Side-chain edits in a minibinder against a peptidase A2 domain-containing protein

The target was a peptidase A2 domain-containing protein from Alicyclobacillaceae, and the sequence used may represent one domain of it. The site considered here comprised several strands, their neighbouring loops and a short stretch of helix. The binder was a 93-residue minibinder.

Target sequence: MRIEYSNGLLLASLTITYRGQSKIIDRMAIDTGAAHTIIVSDAVDDIGIAFKIGDPINRSFGVGGTDYAFEKTVDSLKFGEFQMTSKQLDFGQIDWDINGLIGLDILIPGRFLIDLDTMDITNKID

Starting binder sequence: RRVEEVVVFAQREGGVFKVQAVAQYDDNPEQAEVLALFELPGDLNAEELVARASARVKELVPDVDFNVTYKRIRKNGRPVLRINFIPTPESLQ

Folding the sequences together gives this model.
């Protein structure tokens, strides 16, 4: 899968499905310093993901520092050829011109390799 | 365990403010614990909301003094008041 290098960030797309509706979210920054993936909540408003009082609140950590995020479980997530079902994700605000961070909670289980010479991200195959 | 921050979210809905208070503790850095869910009168301004939230946090976490800040944030075109309660240095001893 191709990576776009823009303004010092490695950008890729992420697909999520929530309550039967799918969205491709572009401008997700690959962030090996983030323990958890976070999506900017305004990027997914159109598929009905919105903060509701009573939602679990998590501490987000990554590019741009720390802040609080609300948690939703999505039906599925696809990043490149890697797919997860019933994935808990964080949603919140990021002060950068990006739609979120792809963190270690995706990168490690997906066994991804980042090639900065070719600008590609791929799954490691046994 | 020690409280590292309390955060209160308030959102106007159906003529009231719906309010959620959560606490971050030092032994669970990844998830905040819900302290309370409650409602406040829908005609309160931001300063009155902060005063009411502060009183409630004092009841929930009575042994800690906090520095209080707040910010209006927007979620899906709807305003949410976020109130941050940071323990004073004296409270962390």
């Amino acid at each position: 899968m191709r990576i776009e290098y823009s303004n010092g960030l490695l950008l890729a797309s992420l697909t999520i499905t929530y309550r039967g509706q799918s969205k491709i979210i572009d401008r997700m920054a690959i962030d090996t310093g983030a323990a958890h993936t976070i999506i900017v909540s305004d990027a997914v408003d159109d598929i009905g993901i919105a903060f509701k009082i009573g939602d679990p609140i998590n501490r987000s950590f990554g590019v741009g520092g720390t802040d609080y995020a609300f948690e939703k479980t999505v039906d599925s997530l696809k990043f490149g050829e890697f797919q997860m079902t019933s994935k808990q994700l964080d949603f919140g605000q990021i002060d950068w011109d990006i739609n979120g961070l792809i963190g270690l909670d995706i990168l490690i289980p997906g066994r991804f390799l980042i090639d900065l010479d070719t600008m590609d991200i791929t799954n490691k195959i046994d | 365990r020690r409280v590292e921050e309390v955060v209160v979210f308030a959102q106007r809905e159906g003529g009231v403010f719906k309010v959620q208070a959560v606490a971050q503790y030092d032994d669970n850095p990844e998830q905040a614990e819900v302290l309370a869910l409650f409602e406040l009168p829908g005609d309160l301004n931001a300063e009155e909301l902060v005063a009411r939230a502060s009183a409630r946090v004092k009841e929930l976490v009575p042994d800690v003094d906090f520095n209080v800040t707040y910010k209006r944030i927007r979620k899906n075109g709807r305003p949410v008041l976020r109130i941050n309660f940071i323990p004073t240095p004296e409270s962390l001893q």

All structures and outcomes described here were predicted computationally, and none was tested in the laboratory. Each mutant was made from the best design so far, called the baseline, and compared with it. Edits always refer to binder residues.

Glu5Gln replaced an acid in the binder's first strand with an amide of similar size. The starting design could not be placed reliably on the target, so Glu5 had no assignable partners. The mutant was inferior by the score. Its placement was also uncertain, and no particular contact could be blamed.

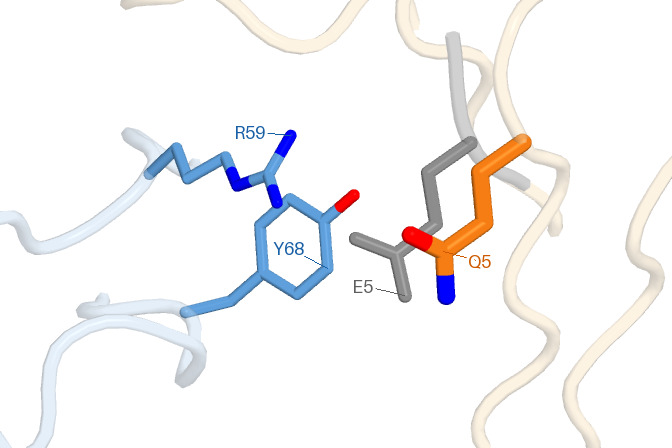
Glu5Gln is shown near target Arg59 and Tyr68, with the old side chain in gray, the new one in orange and target residues in blue. These views use one predicted model apiece and draw its polar contacts as dashes; a bond that most other predictions lack is treated as absent in the text.

Asn84Phe put an aromatic ring in the fifth strand, in place of a small amide whose contacts were unknown. The score was essentially unchanged, and the edit was not kept. The added hydrophobic surface did not give the binder a defined position on the target.

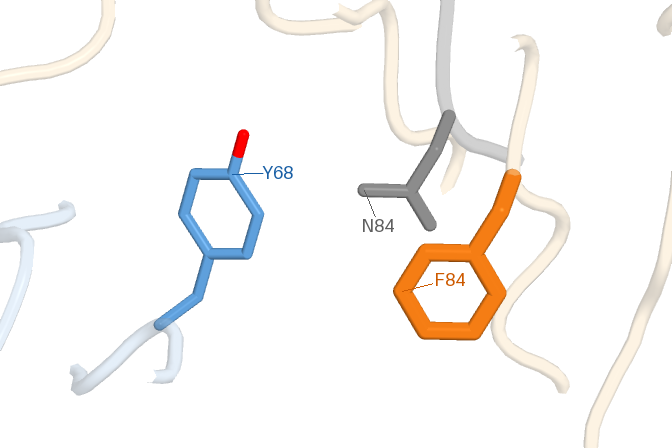
Asn84Phe is shown with target Tyr68.

Phe9His made a ring in the first strand smaller and more polar, again without a dependable picture of what it had touched. This mutant was expected to be a weaker binder. Loss of hydrophobic surface was a possible cause, although neither complex was certain enough to show it.

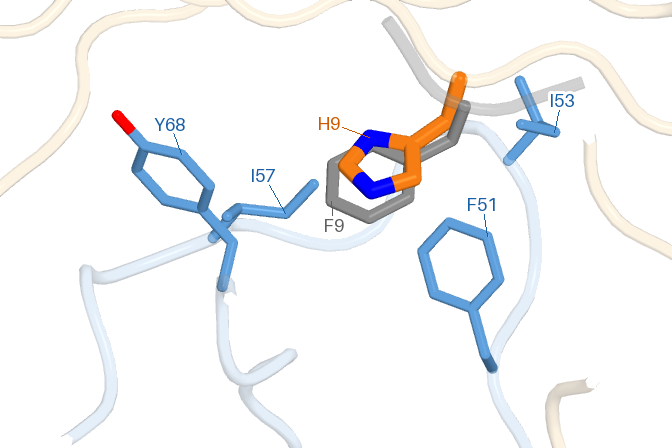
Phe9His is shown with target Phe51, Ile53, Ile57 and Tyr68.

Leu37Glu introduced a charge into the third strand, where the leucine had no established target contacts. By the score, the result was inferior to the baseline. The binding mode remained unresolved, leaving it unclear whether the interface or the binder's own fold had suffered.

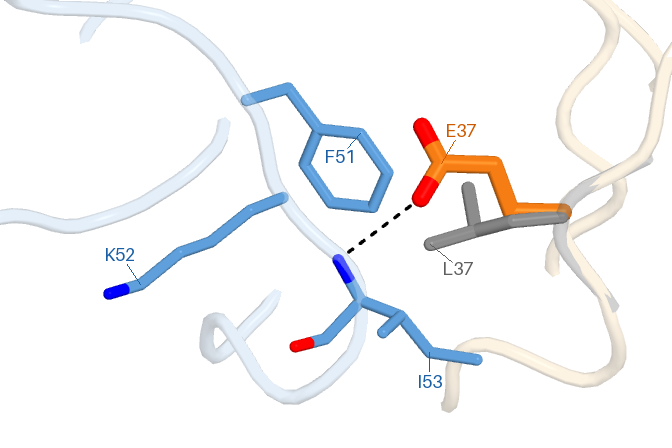
Leu37Glu is shown with target Phe51, Lys52 and Ile53, with the old binder overlaid on the new pose.

Gln31Ile exchanged a polar loop residue of undetermined contacts for a branched hydrophobic one. Weaker binding was predicted. With no trustworthy arrangement of the two proteins before or after the edit, the decline went unexplained.

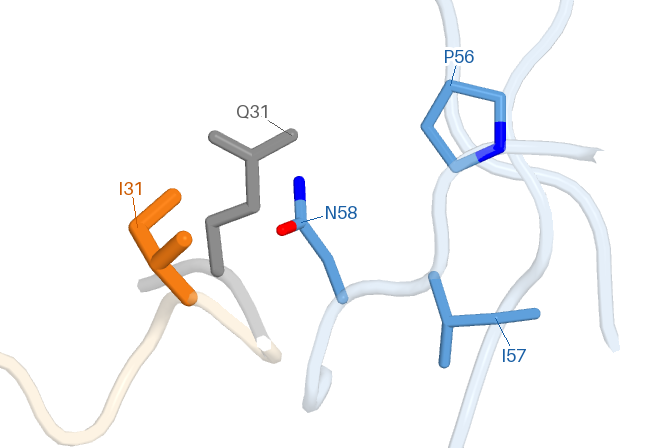
Gln31Ile is shown with target Pro56, Ile57 and Asn58.

Lys18Val shortened a side chain in the second strand and removed its positive charge. The lysine's partners were likewise undefined. The mutant was comparable to the baseline by the score and was set aside. Although valine generally suits strands, it left the binder's placement in doubt.

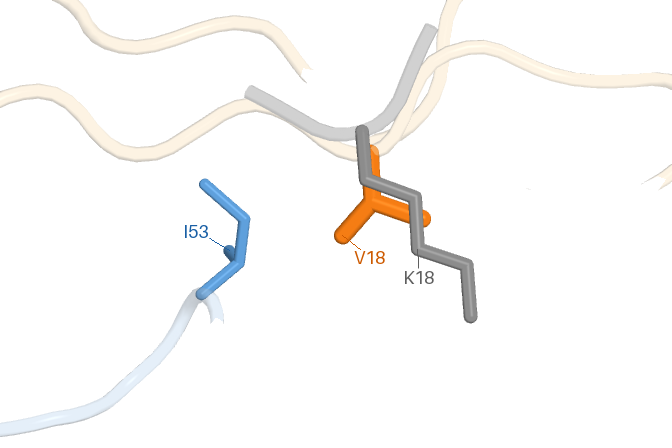
Lys18Val is shown with target Ile53.

Glu5Trp replaced the first-strand glutamate, still without known partners, with a bulky aromatic residue. The mutant was expected to bind more weakly, and the starting design remained the baseline. No reliable contacts emerged. Since glutamine and tryptophan differ greatly in shape, their shared lack of a negative charge was a plausible explanation for both results.

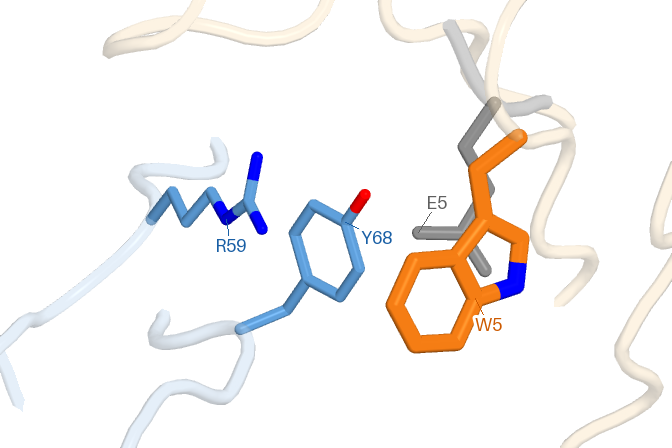
Glu5Trp is shown with target Arg59 and Tyr68.

Asn76Gln lengthened a loop amide by one methylene group, at a position whose contacts could not be assigned. The mutant was superior by the score and became the baseline. The complex was now predicted with confidence. Gln76 formed hydrogen bonds to the backbone of target Ser41, Ile49 and Phe51, and rested against target Ser41, Asp45 and Ala50. The extra reach probably let the amide, which can both donate and accept hydrogen bonds, meet main-chain groups too distant for asparagine.

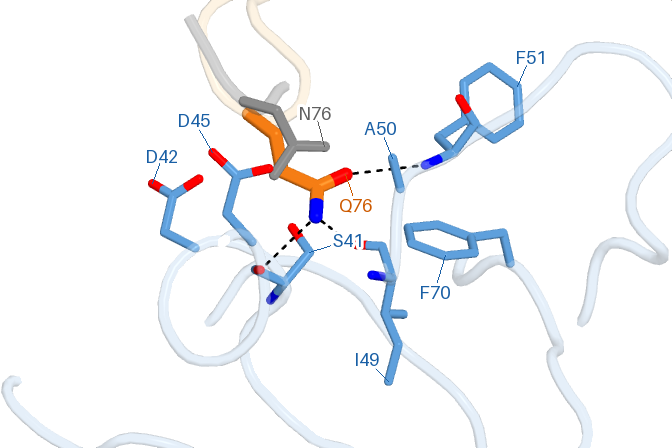
Asn76Gln is shown with target Ser41, Asp42, Asp45, Ile49, Ala50, Phe51 and Phe70.

Arg82Met, made with Gln76 in place, removed a fifth-strand arginine that formed a salt bridge with target Asp67. Predicted binding was about the same, so arginine was retained. Met82 lay against target Tyr68, while binder Glu5 stopped packing against that ring. Either the salt bridge contributed little or the new nonpolar contact offset its loss.

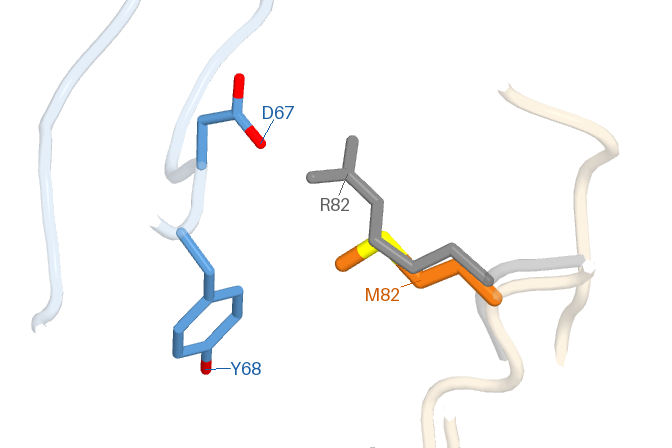
Arg82Met is shown with target Asp67 and Tyr68.

Gln24Phe altered a second-strand residue that leaned on target Arg59 and formed a hydrogen bond with target Tyr68. This mutant was expected to be a much stronger binder, and the edit was carried forward. Phe24 packed against target Asn58, Arg59 and Tyr68. Target Arg59 also gained a salt bridge with binder Glu4 and a hydrogen bond to the backbone of binder Pro29. Binder Arg82 traded its salt bridge with target Asp67 for contact with Tyr68, and binder Glu30 lost a hydrogen bond to target His36. A flat, nonpolar ring probably fitted the surface offered by the arginine and tyrosine better than a flexible amide did, although the surrounding rearrangements may have contributed.

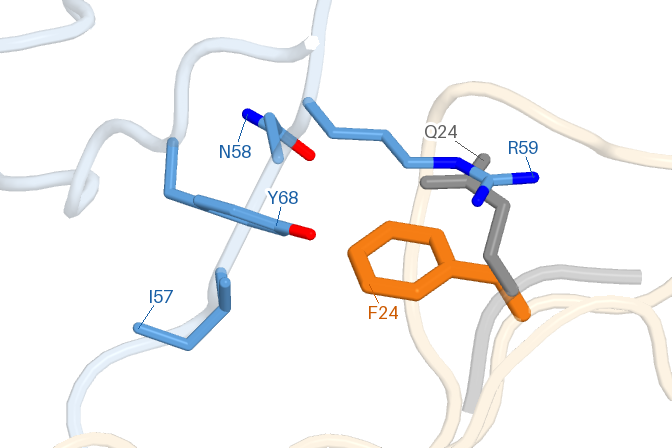
Gln24Phe is shown with target Ile57, Asn58, Arg59 and Tyr68.

Glu30Pro changed a loop residue whose main chain was hydrogen bonded to that of target Arg59. The mutant was inferior by the score. Pro30 made no persistent target contact, binder Pro29 lost its bond to Arg59, and binder Ala32 lost both its backbone pairing and its packing with target Ile57. New contacts from binder Phe9 and Lys75 to target Tyr68 did not compensate. Proline lacks a backbone amide hydrogen and restricts the chain's shape, and either property could have disrupted the loop's pairing with the target strand.

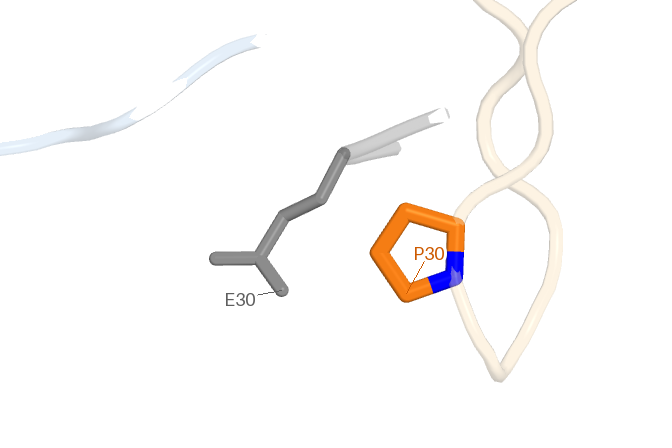
Glu30Pro is shown with the old binder overlaid on the new pose and no target residue near enough to draw.

Arg82Ser greatly shortened the fifth-strand side chain that now rested on target Tyr68. A weaker binder was predicted. Ser82 had no lasting contact with the target, although binder Leu37 came to touch target Gly54. Together with the tolerance of methionine on the earlier baseline, this suggested that position 82 needed enough length to reach the tyrosine more than it needed a charge.

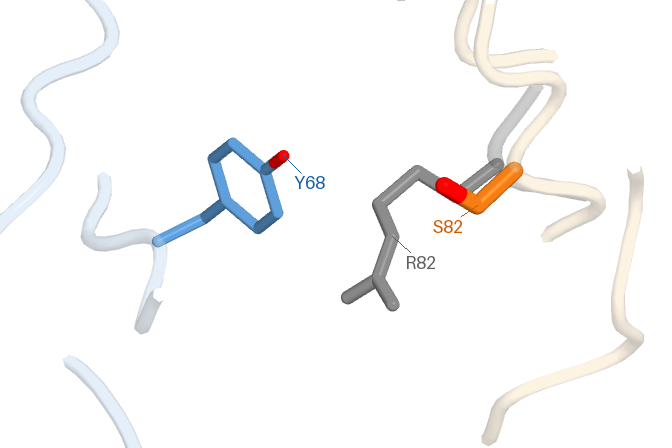
Arg82Ser is shown with target Tyr68.

Lys18Glu reversed the charge of a second-strand residue lying against target Ile53. The score did not distinguish the mutant from the baseline, and lysine stayed. Glu18 touched the same isoleucine, presumably through the methylene groups that both side chains possess. As with the earlier valine, the charge here appeared to matter little.

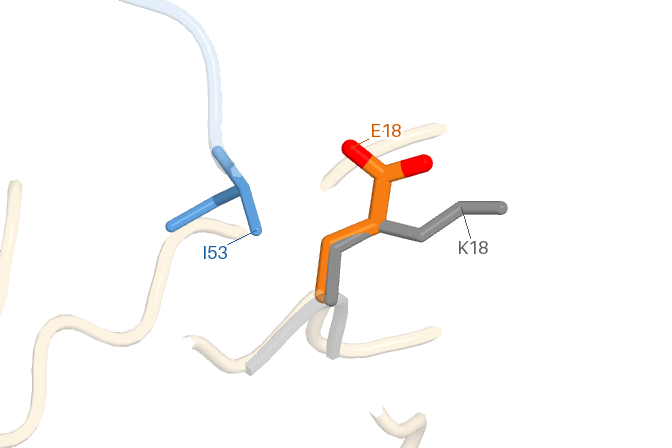
Lys18Glu is shown with target Ile53.

Phe24Tyr added a hydroxyl to the ring seated against target Asn58, Arg59 and Tyr68. The mutant was far inferior by the score. Tyr24 still touched Arg59 and Tyr68 and formed a hydrogen bond to the backbone of target Ile57, but no longer met Asn58. Meanwhile, Ile57 lost its backbone pairing with binder Ala32 and its contact with binder Val22, and binder Glu5 ceased to pack against Tyr68. Binder Phe9, Pro29 and Glu30 gained packing with target Tyr68, Phe61 and Arg59, respectively. The hydroxyl may have competed with the binder loop for the target backbone and displaced neighbouring contacts. Both tyrosine and glutamine ranked far below phenylalanine, consistent with a preference for a wholly nonpolar side chain.

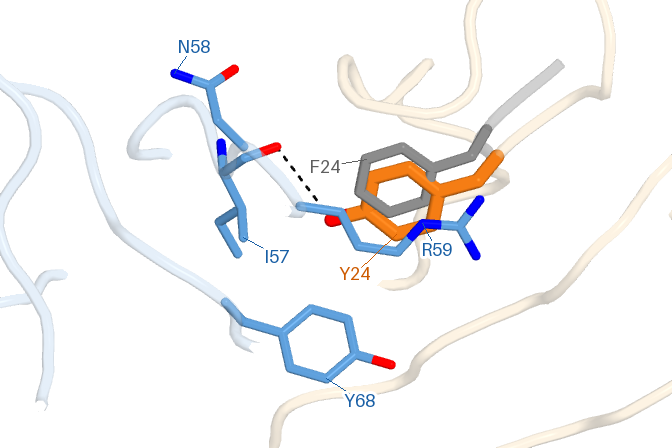
Phe24Tyr is shown with target Ile57, Asn58, Arg59 and Tyr68.

Glu5Asn shortened and neutralized a residue that, in this baseline, formed a salt bridge with target Arg59 and both hydrogen bonded to and packed against target Tyr68. The mutant was expected to be a weaker binder. Asn5 made hydrogen bonds to both residues but lacked the salt bridge and the packing. Binder Asn84 also lost its hydrogen bond to Tyr68, while binder Phe9 gained contact with that ring. Glutamine, tryptophan and asparagine had all fared worse at position 5, suggesting that a negative charge facing Arg59 was valuable.

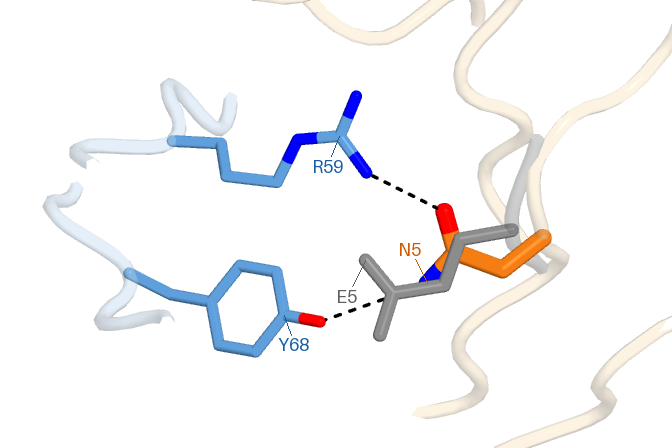
Glu5Asn is shown with target Arg59 and Tyr68.

Lys75Ile placed a branched hydrophobic residue in the fourth strand, where lysine had rested against target Phe51. By the score this mutant was superior, and it became the baseline. Ile75 touched both Phe51 and Phe70 of the target. Elsewhere, binder Phe24 reached target Ile57, and the backbone of binder Arg74 formed a hydrogen bond with target Gln93. Isoleucine probably covered the aromatic patch better than a flexible, charged side chain, and its preference for strands may also have helped.

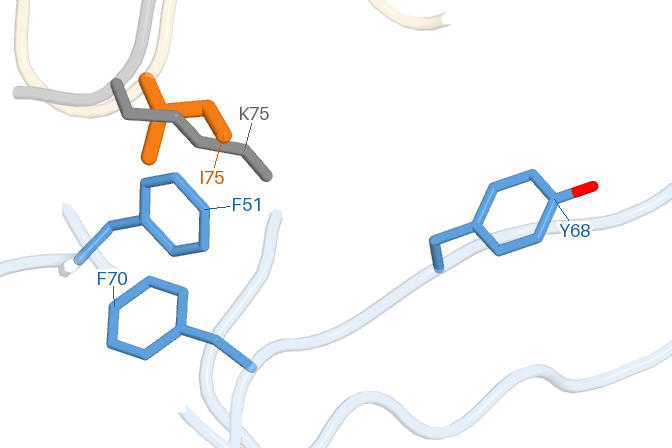
Lys75Ile is shown with target Phe51, Tyr68 and Phe70.

Asn84His substituted an imidazole for the fifth-strand amide that was hydrogen bonded to target Tyr68. The mutant was expected to bind about as well as the baseline and was not adopted. His84 kept the hydrogen bond and added packing against the tyrosine, but the contacts of binder Phe24 with target Ile57 and binder Arg74 with target Gln93 disappeared. These changes may have been small or may have cancelled. Phenylalanine had also been neutral here, though in a design of uncertain placement.

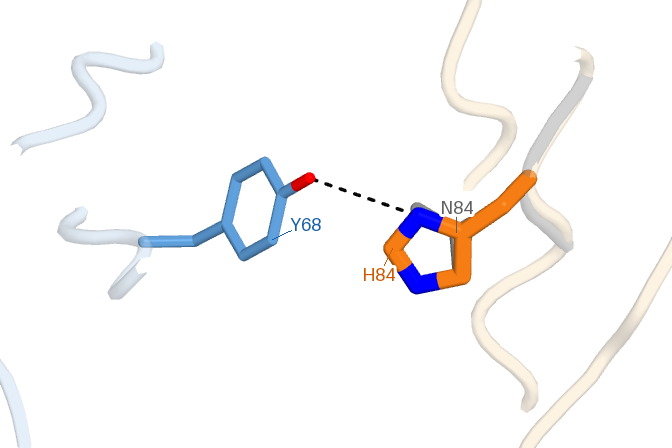
Asn84His is shown with target Tyr68.

Arg74Tyr changed a fourth-strand residue that engaged target Gln93 through its backbone. The two designs were roughly equivalent by the score, and arginine was kept. Tyr74 preserved the hydrogen bond, while binder Phe24 lost contact with target Ile57. The tolerance probably reflected an interaction that used only the binder's main chain.

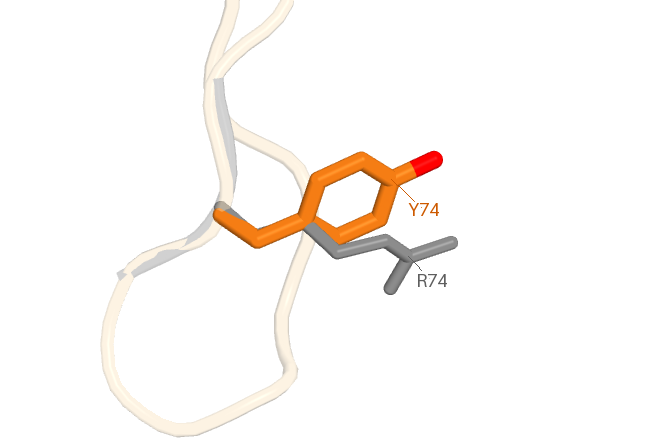
Arg74Tyr is shown with no target residue near enough to draw.

Glu4Asp shortened a first-strand acid that formed a salt bridge with target Arg59. No appreciable change in binding was predicted, and the baseline stood. Asp4 maintained the salt bridge, suggesting that either acid could reach the flexible arginine. Binder Phe24 again parted from target Ile57, so that contact seemed to be of little consequence.

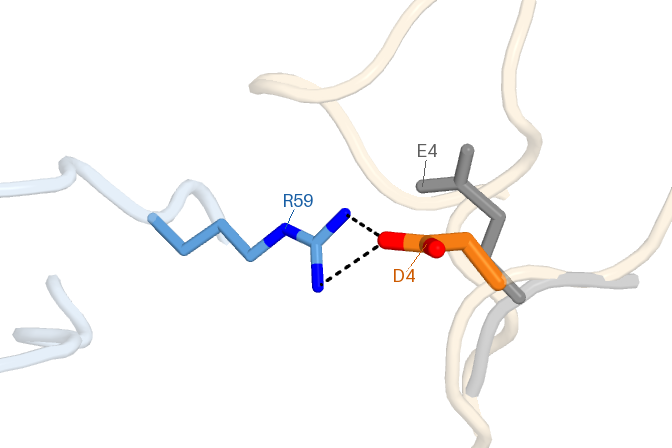
Glu4Asp is shown with target Arg59.

The best design overall was Gln24Phe/Lys75Ile/Asn76Gln. It was far superior to the starting design by the score, and its interface was predicted with confidence.

Final binder sequence: RRVEEVVVFAQREGGVFKVQAVAFYDDNPEQAEVLALFELPGDLNAEELVARASARVKELVPDVDFNVTYKRIRIQGRPVLRINFIPTPESLQ

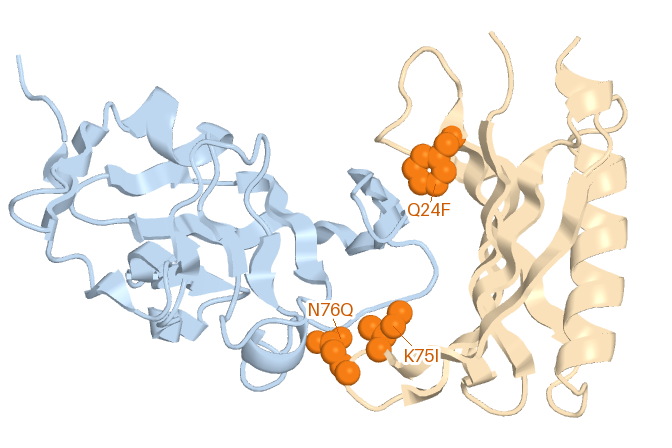
The whole final complex is shown with the target in pale blue, the binder in pale orange and the side chains that differ from the start as orange spheres.

Taken together, the predictions favored a binder that combined nonpolar packing with hydrogen bonds to the target's backbone. At binder position 24 they favored phenylalanine, against target Asn58, Arg59 and Tyr68. At position 75 they favored a branched hydrophobic side chain over target Phe51 and Phe70, and at position 76 an amide long enough to reach the backbone of target Ser41, Ile49 and Phe51. Further support appeared to come from glutamate at position 5, facing target Arg59 and Tyr68, a long side chain at position 82 against the same tyrosine, and a loop at positions 29 to 32 able to hydrogen bond with target Ile57 and Arg59. Binder Phe9 lay against target Phe51 and Ile57 in the final model, consistent with a preference for a hydrophobic ring there.

Binder Val7, Gln11, Gln20, Val22 and Val80 also met the target but were not varied, while positions 4, 18, 74 and 84 accepted the substitutions tried without benefit. The predictions most strongly disfavored a polar group at position 24, even one that made a hydrogen bond. They also argued against removing the charge at position 5, and against proline at 30, serine at 82 and, for less certain reasons, histidine at 9, isoleucine at 31 and glutamate at 37.